Side-chain replacements in a minibinder against YdeE

The target is YdeE, a predicted AraC-type transcriptional regulator from Bacillaceae, and the sequence used may be just one of its domains. The site combines helices, strands and neighbouring loops. All structures and binding effects here are computed, not measured.

Target sequence: MNTEVVLKEFNCIGIKNSCAFKDYPIEIPKTFDILHNRLNELQDKVKQTAALYEPGDKPGAEIIGTYYATAVVDNTTIVPEGMARKIIPSRKYARLTHIGEMATIGKSYDKISAWIIENGYSHDRDWIIELYGDNFDPGSPDSELEIYIPVK

Starting binder, a helical 90-residue protein: MLKEEIKRRIEKLPPEEREILERVIEKFGVEYTVEELLGILRDPDVIKELDEDEYVRLFRAVQNVMEDLGIDNFVIIRGAIAEALEQAKR

A model of the two together, with the target as the first chain:
Amino acid sequence: MNTEVVLKEFNCIGIKNSCAFKDYPIEIPKTFDILHNRLNELQDKVKQTAALYEPGDKPGAEIIGTYYATAVVDNTTIVPEGMARKIIPSRKYARLTHIGEMATIGKSYDKISAWIIENGYSHDRDWIIELYGDNFDPGSPDSELEIYIPVK
Amino acid sequence: MLKEEIKRRIEKLPPEEREILERVIEKFGVEYTVEELLGILRDPDVIKELDEDEYVRLFRAVQNVMEDLGIDNFVIIRGAIAEALEQAKR
Repeated sequence: MNTEVVLKEFNCIGIKNSCAFKDYPIEIPKTFDILHNRLNELQDKVKQTAALYEPGDKPGAEIIGTYYATAVVDNTTIVPEGMARKIIPSRKYARLTHIGEMATIGKSYDKISAWIIENGYSHDRDWIIELYGDNFDPGSPDSELEIYIPVK
Repeated sequence: MLKEEIKRRIEKLPPEEREILERVIEKFGVEYTVEELLGILRDPDVIKELDEDEYVRLFRAVQNVMEDLGIDNFVIIRGAIAEALEQAKR
């Protein structure tokens, strides 16, 4: 899959969580489990889910990060109790399809990051999105998800 | 061009960061590209070779070079987090 630059907006409803980056491997799946058990509370069939990663200043395993585990929705969907709407306005992203197990996603992040610099763009400090659709199966070598990195 | 800029930025690192990064580059035959240098942070063979303090210094070295090139630190961290997930499953 080739990397491309697109304009995209995200309209999402889901669960916000904050924890140390080192705990993301444990906490993110738990948050998505809660979301998946509650998808029936949304009015329309959910076709896509997304992880939304809040931009931060300082890297490190002990640094507290914030993310949302979300369903992609439209603006008419009613927000259930205990969930929040997160809208990320239209902006420019570099997009890459990750093919493979979720555990191998770091290779795709390396690839898209290199592509951005090599093609005259730079990373912009804003939300990073992983988008999961019909072909997402985190343990499968044929699984697909999309990475969106904000660029300028 | 980009390879030479990467080499120049490595040369400017603090000595302890430069030492660990150059040692890993030499031992593992790492190319001077963005993709390869990011990749060493998640390479299990590199991770197994280093103690915790050495890995932290390597991480900082790569991070400093990549920040100077305009790469967002969150991307660097997310690569490392994905590898941590794989290792935690073991």

Every replacement is in the binder. Each variant is built on and compared with the incumbent, the best design so far, initially the starting binder.

How does the variant with histidine in place of Asp72 rank against the incumbent?

Result: About level in predicted binding, so the incumbent stays. This loop position keeps its packing and backbone hydrogen bond with target His123, and histidine adds contacts with target Pro55, Gly56 and Arg125. Why these bring no gain is unclear.

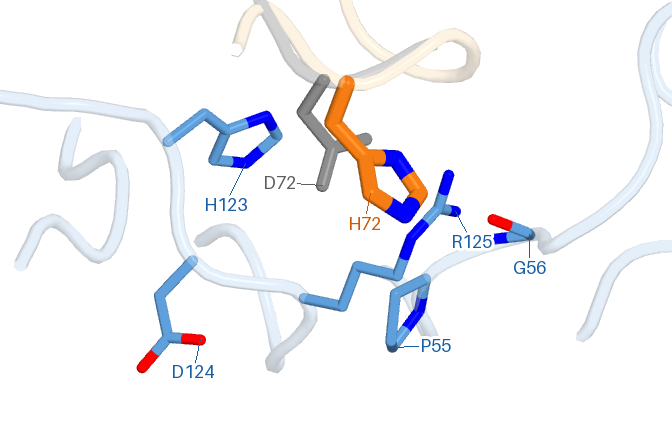
Histidine in place of Asp72 near target Gly56, His123 and Arg125, with the old side chain gray, the new orange and the target blue. Here and below, any dashes link polar atoms that lie close in one sampled model; the discussion ignores those that don't recur across predictions.

What consequence do histidine in place of Leu38, glutamate in place of Asp72 and tyrosine in place of Arg78 have?

Result: Predicted binding becomes far weaker. Originally, Leu38 in helix 3 rests on target Asp110, Asp72 on target His123, and Arg78 in helix 6 on target Tyr109. The variant has no reliable bound arrangement, so the cause cannot be traced.

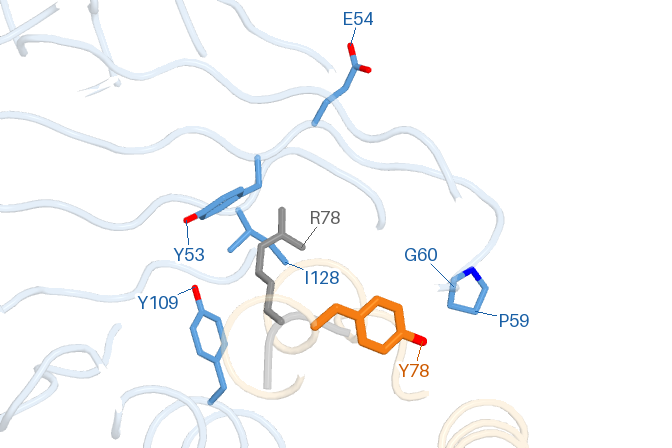
Tyrosine in place of Arg78, overlaid on the earlier pose, near target Tyr53, Tyr109 and Ile128.

With arginine in place of both Glu35 and Asn73, how does affinity compare with the incumbent's?

Result: It is predicted to fall short. Position 35 in helix 3 still touches target Lys111. In helix 6, Arg73 keeps asparagine's contact with target Pro59, reaches Lys58 and hydrogen-bonds to the Asp57 backbone. Both new positive charges lie beside target lysines, so repulsion may contribute.

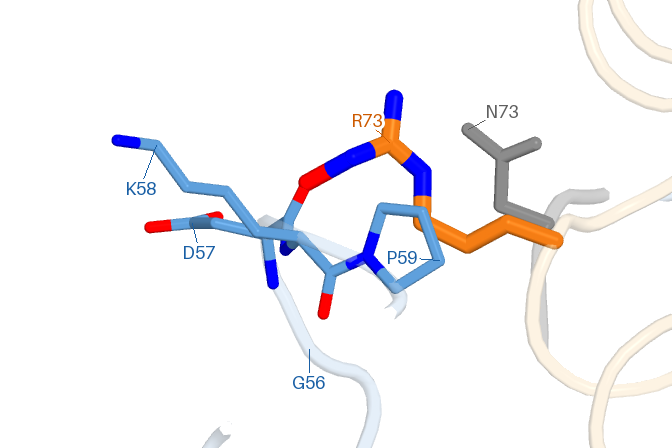
Arginine in place of Asn73 near target Asp57, Lys58 and Pro59.

With methionine in place of Ile77 and glutamine in place of Ile81, does binding go down?

Result: No, it is predicted to rise, and this variant becomes the incumbent. Position 77 in helix 6 trades target Phe21 and Pro59 for Gly60 and Ala61. Loop residue 81 stays against target Tyr24 and Pro25, while its new amide hydrogen-bonds to the Phe21 backbone, which isoleucine's side chain cannot do. Either replacement could be responsible.

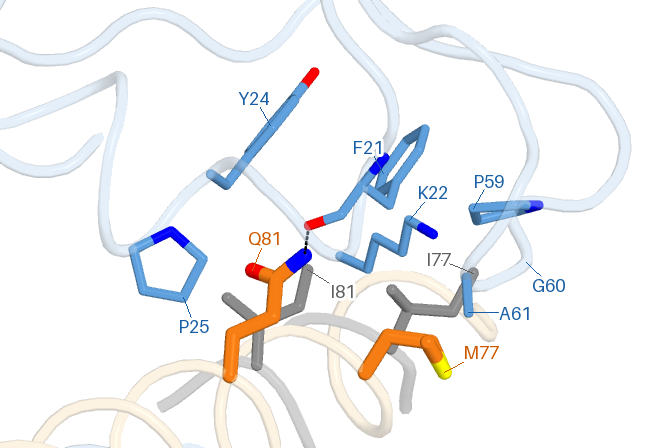
Methionine in place of Ile77 and glutamine in place of Ile81 near target Phe21, Tyr24, Pro25 and Gly60.

Is tyrosine in place of Glu67 worth making?

Result: Probably, since a gain in binding is predicted, and it is carried forward. The glutamate in helix 5 has no lasting target contact, whereas tyrosine lies against target Lys58 and Pro59. Its flat ring plausibly suits their hydrocarbon surfaces. Binder Asp72 and Asn73 also gain contacts along that loop, although Met77 loses its hold there.

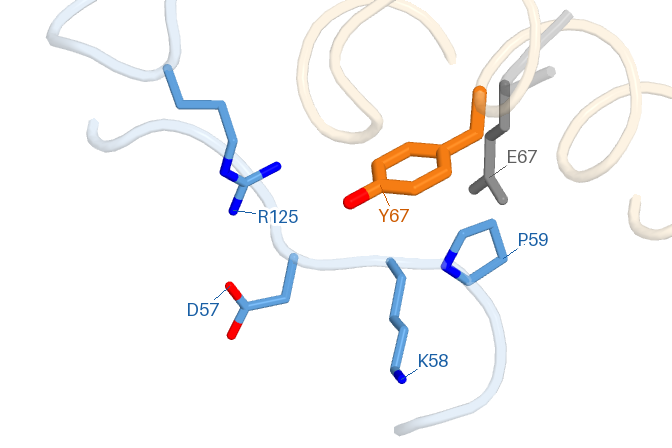
Tyrosine in place of Glu67 near target Lys58, Pro59 and Arg125.

Does the variant with phenylalanine in place of Gln63 bind more tightly than the incumbent?

Result: No, less tightly in the prediction, and it is dropped. Both side chains reach target Pro59 from helix 5, but binder Tyr67 now loses that proline, and binder Gly70 loses a backbone hydrogen bond to target His123. A second ring may displace the first.

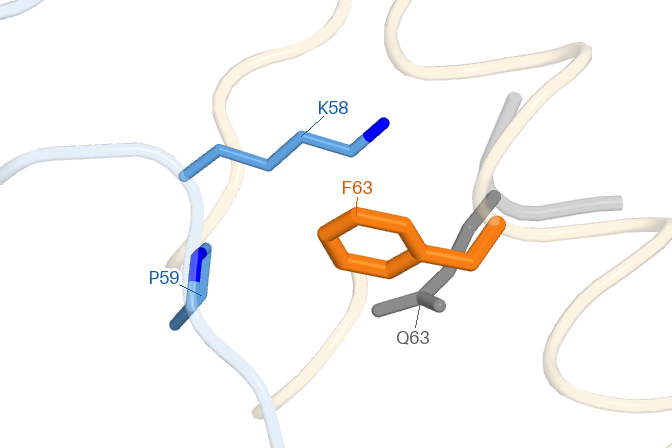
Phenylalanine in place of Gln63 near target Lys58 and Pro59.

Where does the variant with phenylalanine in place of Leu58, serine in place of Gly79 and tyrosine in place of Gln87 rank?

Result: Above the incumbent in predicted binding, so all three are kept. Positions 58 in helix 5 and 87 in helix 7 have no steady target contact before or after. In helix 6, Gly79 only grazes target Gly106, while serine hydrogen-bonds to target Asp110. A small hydroxyl suits that carboxylate, but its contribution is not isolated.

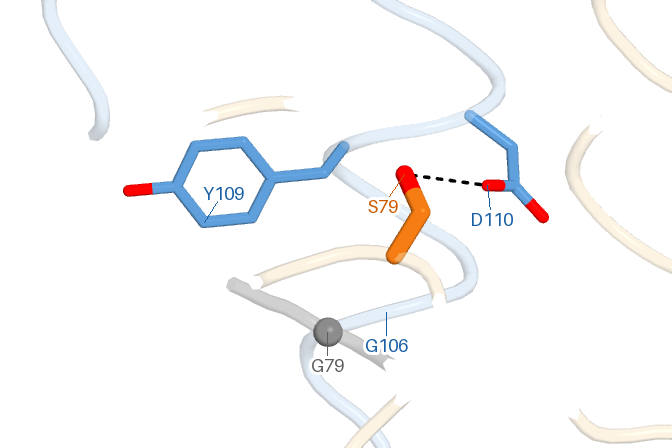
Serine in place of Gly79 near target Gly106, Tyr109 and Asp110.

What do glutamate in place of Asp72 and tryptophan in place of Arg78 do to binding?

Result: Predicted binding weakens, and the incumbent stays. By now Asp72 forms a salt bridge with target Arg125, which glutamate preserves. Arg78 lies along target Ile105 and Tyr109 and pairs with Glu130. Tryptophan touches target Pro25 and Tyr109 but forfeits the charge pair, the likelier cost.

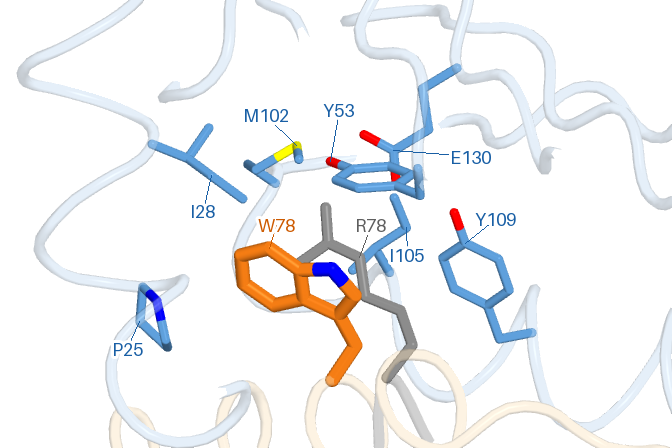
Tryptophan in place of Arg78 near target Pro25, Tyr109 and Glu130.

How does the variant with glutamine in place of Arg42 and valine in place of Arg78 compare in affinity?

Result: It is predicted to fall far short. In helix 3, Arg42 covers target Gly106 and Lys107 and forms a salt bridge with Asp110; glutamine manages only a hydrogen bond to Asp110. Short, uncharged Val78 retains target Tyr109 but loses Ile105 and Glu130. Both acids thus lose their positive partners.

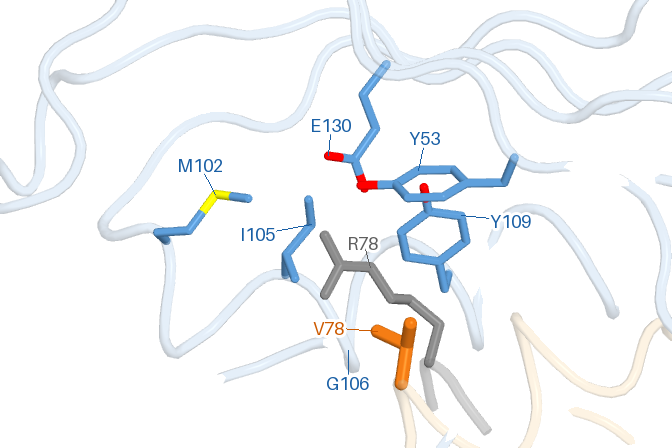
Valine in place of Arg78 near target Ile105, Tyr109 and Glu130.

Does binding drop with tryptophan in place of Gly70 and lysine in place of Val75?

Result: Yes, it is predicted to drop sharply, with no dependable placement on the target. Loop residue Gly70 just brushes target His123, while Val75 in helix 6 nestles against target Ile128 and Ile149. Burying a charge there could be costly, as could adding bulk to the loop.

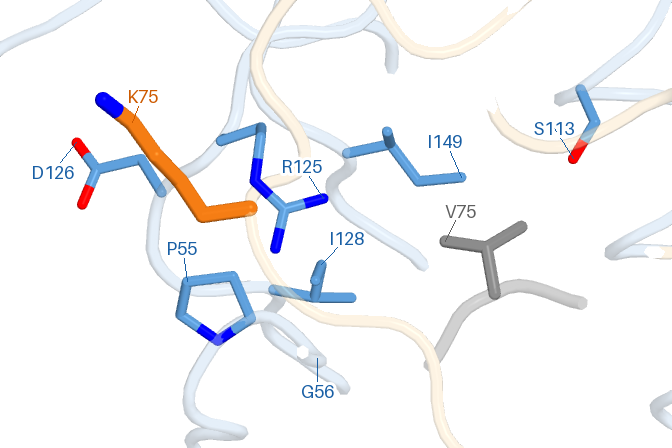
Lysine in place of Val75, overlaid on the earlier pose, near target Arg125, Ile128 and Ile149.

Is glutamine in place of Arg42 worthwhile by itself?

Result: Probably not, as binding is predicted to fall. The salt bridge to target Asp110 again becomes a hydrogen bond, and the packing on target Gly106 and Lys107 disappears. Arginine's charge and reach appear to matter. The loss is smaller than with Val78 included, suggesting that valine adds its own cost.

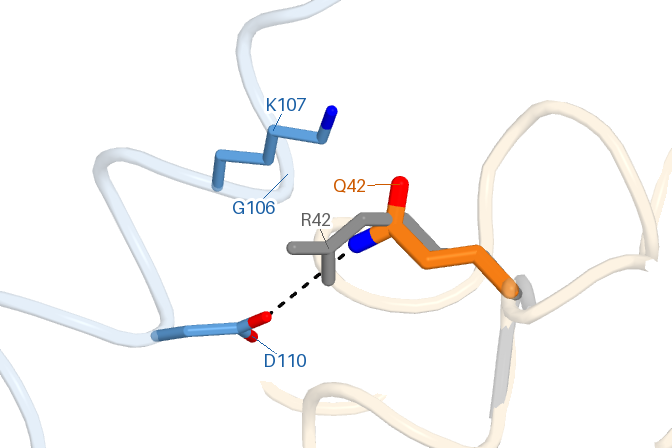
Glutamine in place of Arg42 near target Gly106, Lys107 and Asp110.

Is binding tighter with histidine in place of Gly70, phenylalanine in place of Ile71 and tyrosine in place of Ser79?

Result: No, it is predicted to be far weaker, and the complex is uncertain. In the incumbent, loop residue Ile71 lies on target Ile117 and His123, with Gly70 alongside, and Ser79 bonds to target Asp110. Each replacement adds bulk, so crowding is a possible explanation.

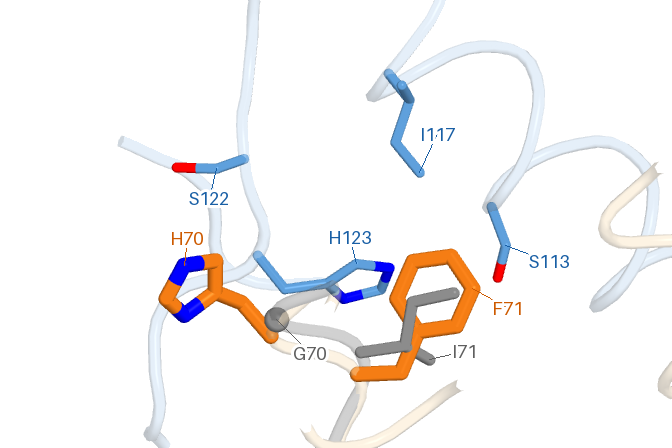
Histidine in place of Gly70 and phenylalanine in place of Ile71 near target Ile117 and His123.

How does the variant with methionine in place of Leu38, histidine in place of Gln63 and aspartate in place of Ile71 rank?

Result: Far below the incumbent in predicted binding, without a trustworthy pose. The original residues touch target Asp110, Pro59, and Ile117 with His123, respectively. A carboxylate beside the nonpolar Ile117 is a reasonable suspect, though the other replacements may contribute.

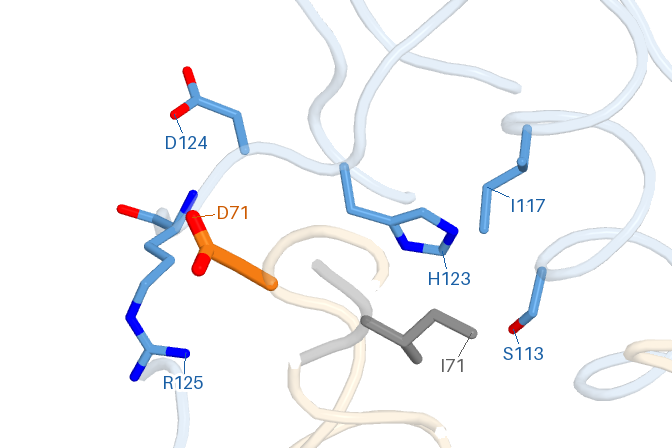
Aspartate in place of Ile71, overlaid on the earlier pose, near target Ile117 and His123.

What follows from histidine in place of Leu38, aspartate in place of Tyr67 and tyrosine in place of Asp72?

Result: Predicted binding becomes much weaker, and no convincing complex emerges. The incumbent's Tyr67 spans target Asp57 to Pro59 and hydrogen-bonds to Arg125, which also pairs with binder Asp72. Removing both partners may loosen this patch, but the change at Leu38, beside target Asp110, could matter too.

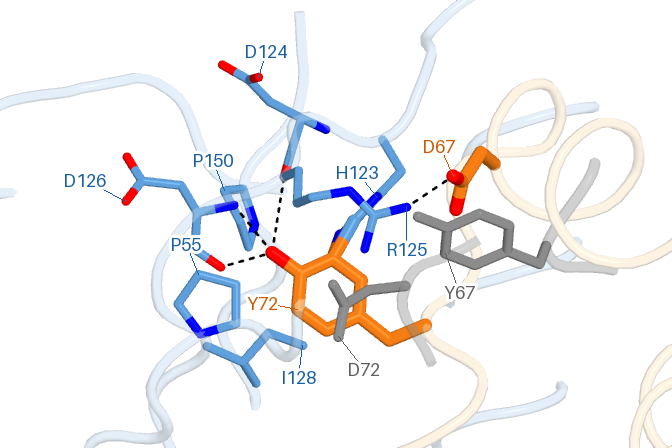
Aspartate in place of Tyr67 and tyrosine in place of Asp72 near target Pro55, His123 and Arg125.

How does affinity compare with histidine in place of Gln63, alanine in place of Met77 and arginine in place of Lys89?

Result: It is predicted to trail the incumbent's. Histidine keeps the contact with target Pro59, and position 89 in helix 7 makes no steady contact either way. Met77 by now leans on target Phe21, which alanine fails to engage. That lost nonpolar packing may explain part of the decline.

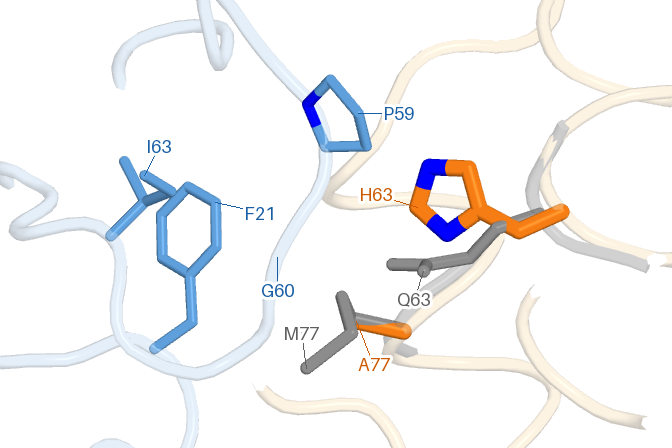
Histidine in place of Gln63 and alanine in place of Met77 near target Phe21 and Pro59.

With alanine in place of Glu35 and histidine in place of Arg78, does binding decrease?

Result: Yes, steeply in the prediction. Glu35 lies against target Asp110 and Lys111, whereas alanine hardly reaches the surface. His78 preserves the packing on target Ile105 and Tyr109 but loses the Glu130 salt bridge. Packing alone may be insufficient there, although alanine may share the cost.

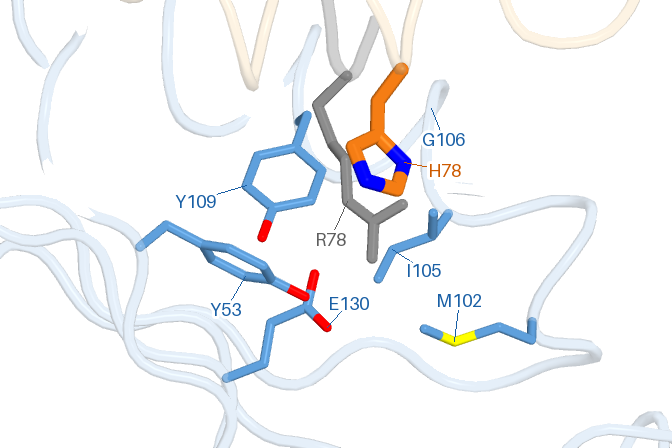
Histidine in place of Arg78 near target Ile105, Tyr109 and Glu130.

Are alanine in place of Ile71, aspartate in place of Asn73 and leucine in place of Arg78 worth adopting?

Result: Probably not, since a large loss of binding is predicted, and the binder shifts position. Ala71 keeps target Ile117 but loses His123. Position 73 trades contact with target Gly56 for a salt bridge to Arg125. Leu78 gives up target Ile105, Tyr109 and Glu130 and merely skims Ile128. The new charge pair apparently cannot offset these losses.

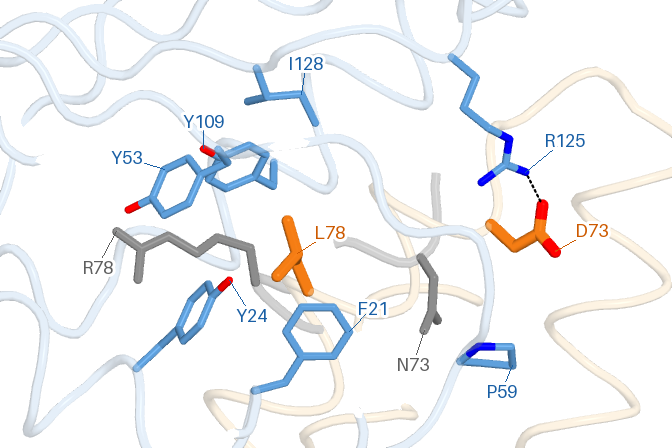
Aspartate in place of Asn73 and leucine in place of Arg78 near target Tyr109, Arg125 and Ile128.

The best design overall carries Phe58, Tyr67, Met77, Ser79, Gln81 and Tyr87. It is predicted to bind far better than the starting binder, with a confidently modelled interface, although Phe58, Gln81 and Tyr87 make no steady target contact in it.

Final binder: MLKEEIKRRIEKLPPEEREILERVIEKFGVEYTVEELLGILRDPDVIKELDEDEYVRFFRAVQNVMYDLGIDNFVIMRSAQAEALEYAKR

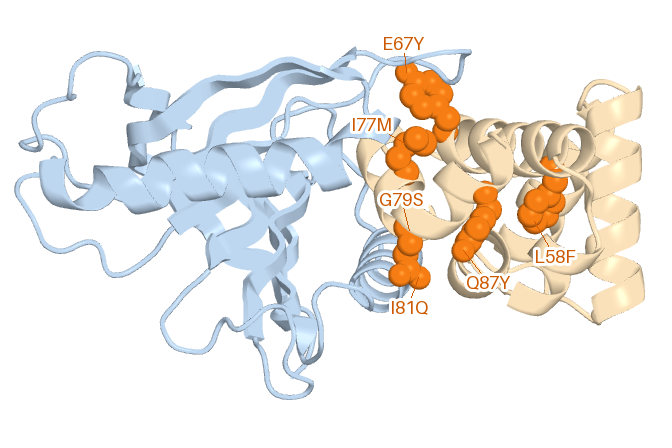
The final complex, with the target pale blue, the binder pale orange and side chains that differ from the start as orange spheres.

The predictions favor long, positive side chains facing this target's acids: binder Arg42 at Asp110 and binder Arg78 at Glu130, though the latter is never replaced alone. They favor an aromatic at binder position 67 against the target's Asp57–Pro59 loop. Binder Asp72 pairs with target Arg125, although histidine is tolerated in the starting design, and binder Ser79 offers target Asp110 a small hydrogen-bond donor.

Nonpolar side chains carry much of the remaining modelled interface: binder Ile71 on target Ile117, Val75 on target Ile128 and Ile149, and Phe74 and Met77 on target Phe21. The predictions argue against removing either arginine or putting phenylalanine at binder position 63. Less certainly, because these changes come in combinations, they disfavor charges at binder positions 71 and 75, bulk at 70 and 79, and positive residues beside the target's lysines.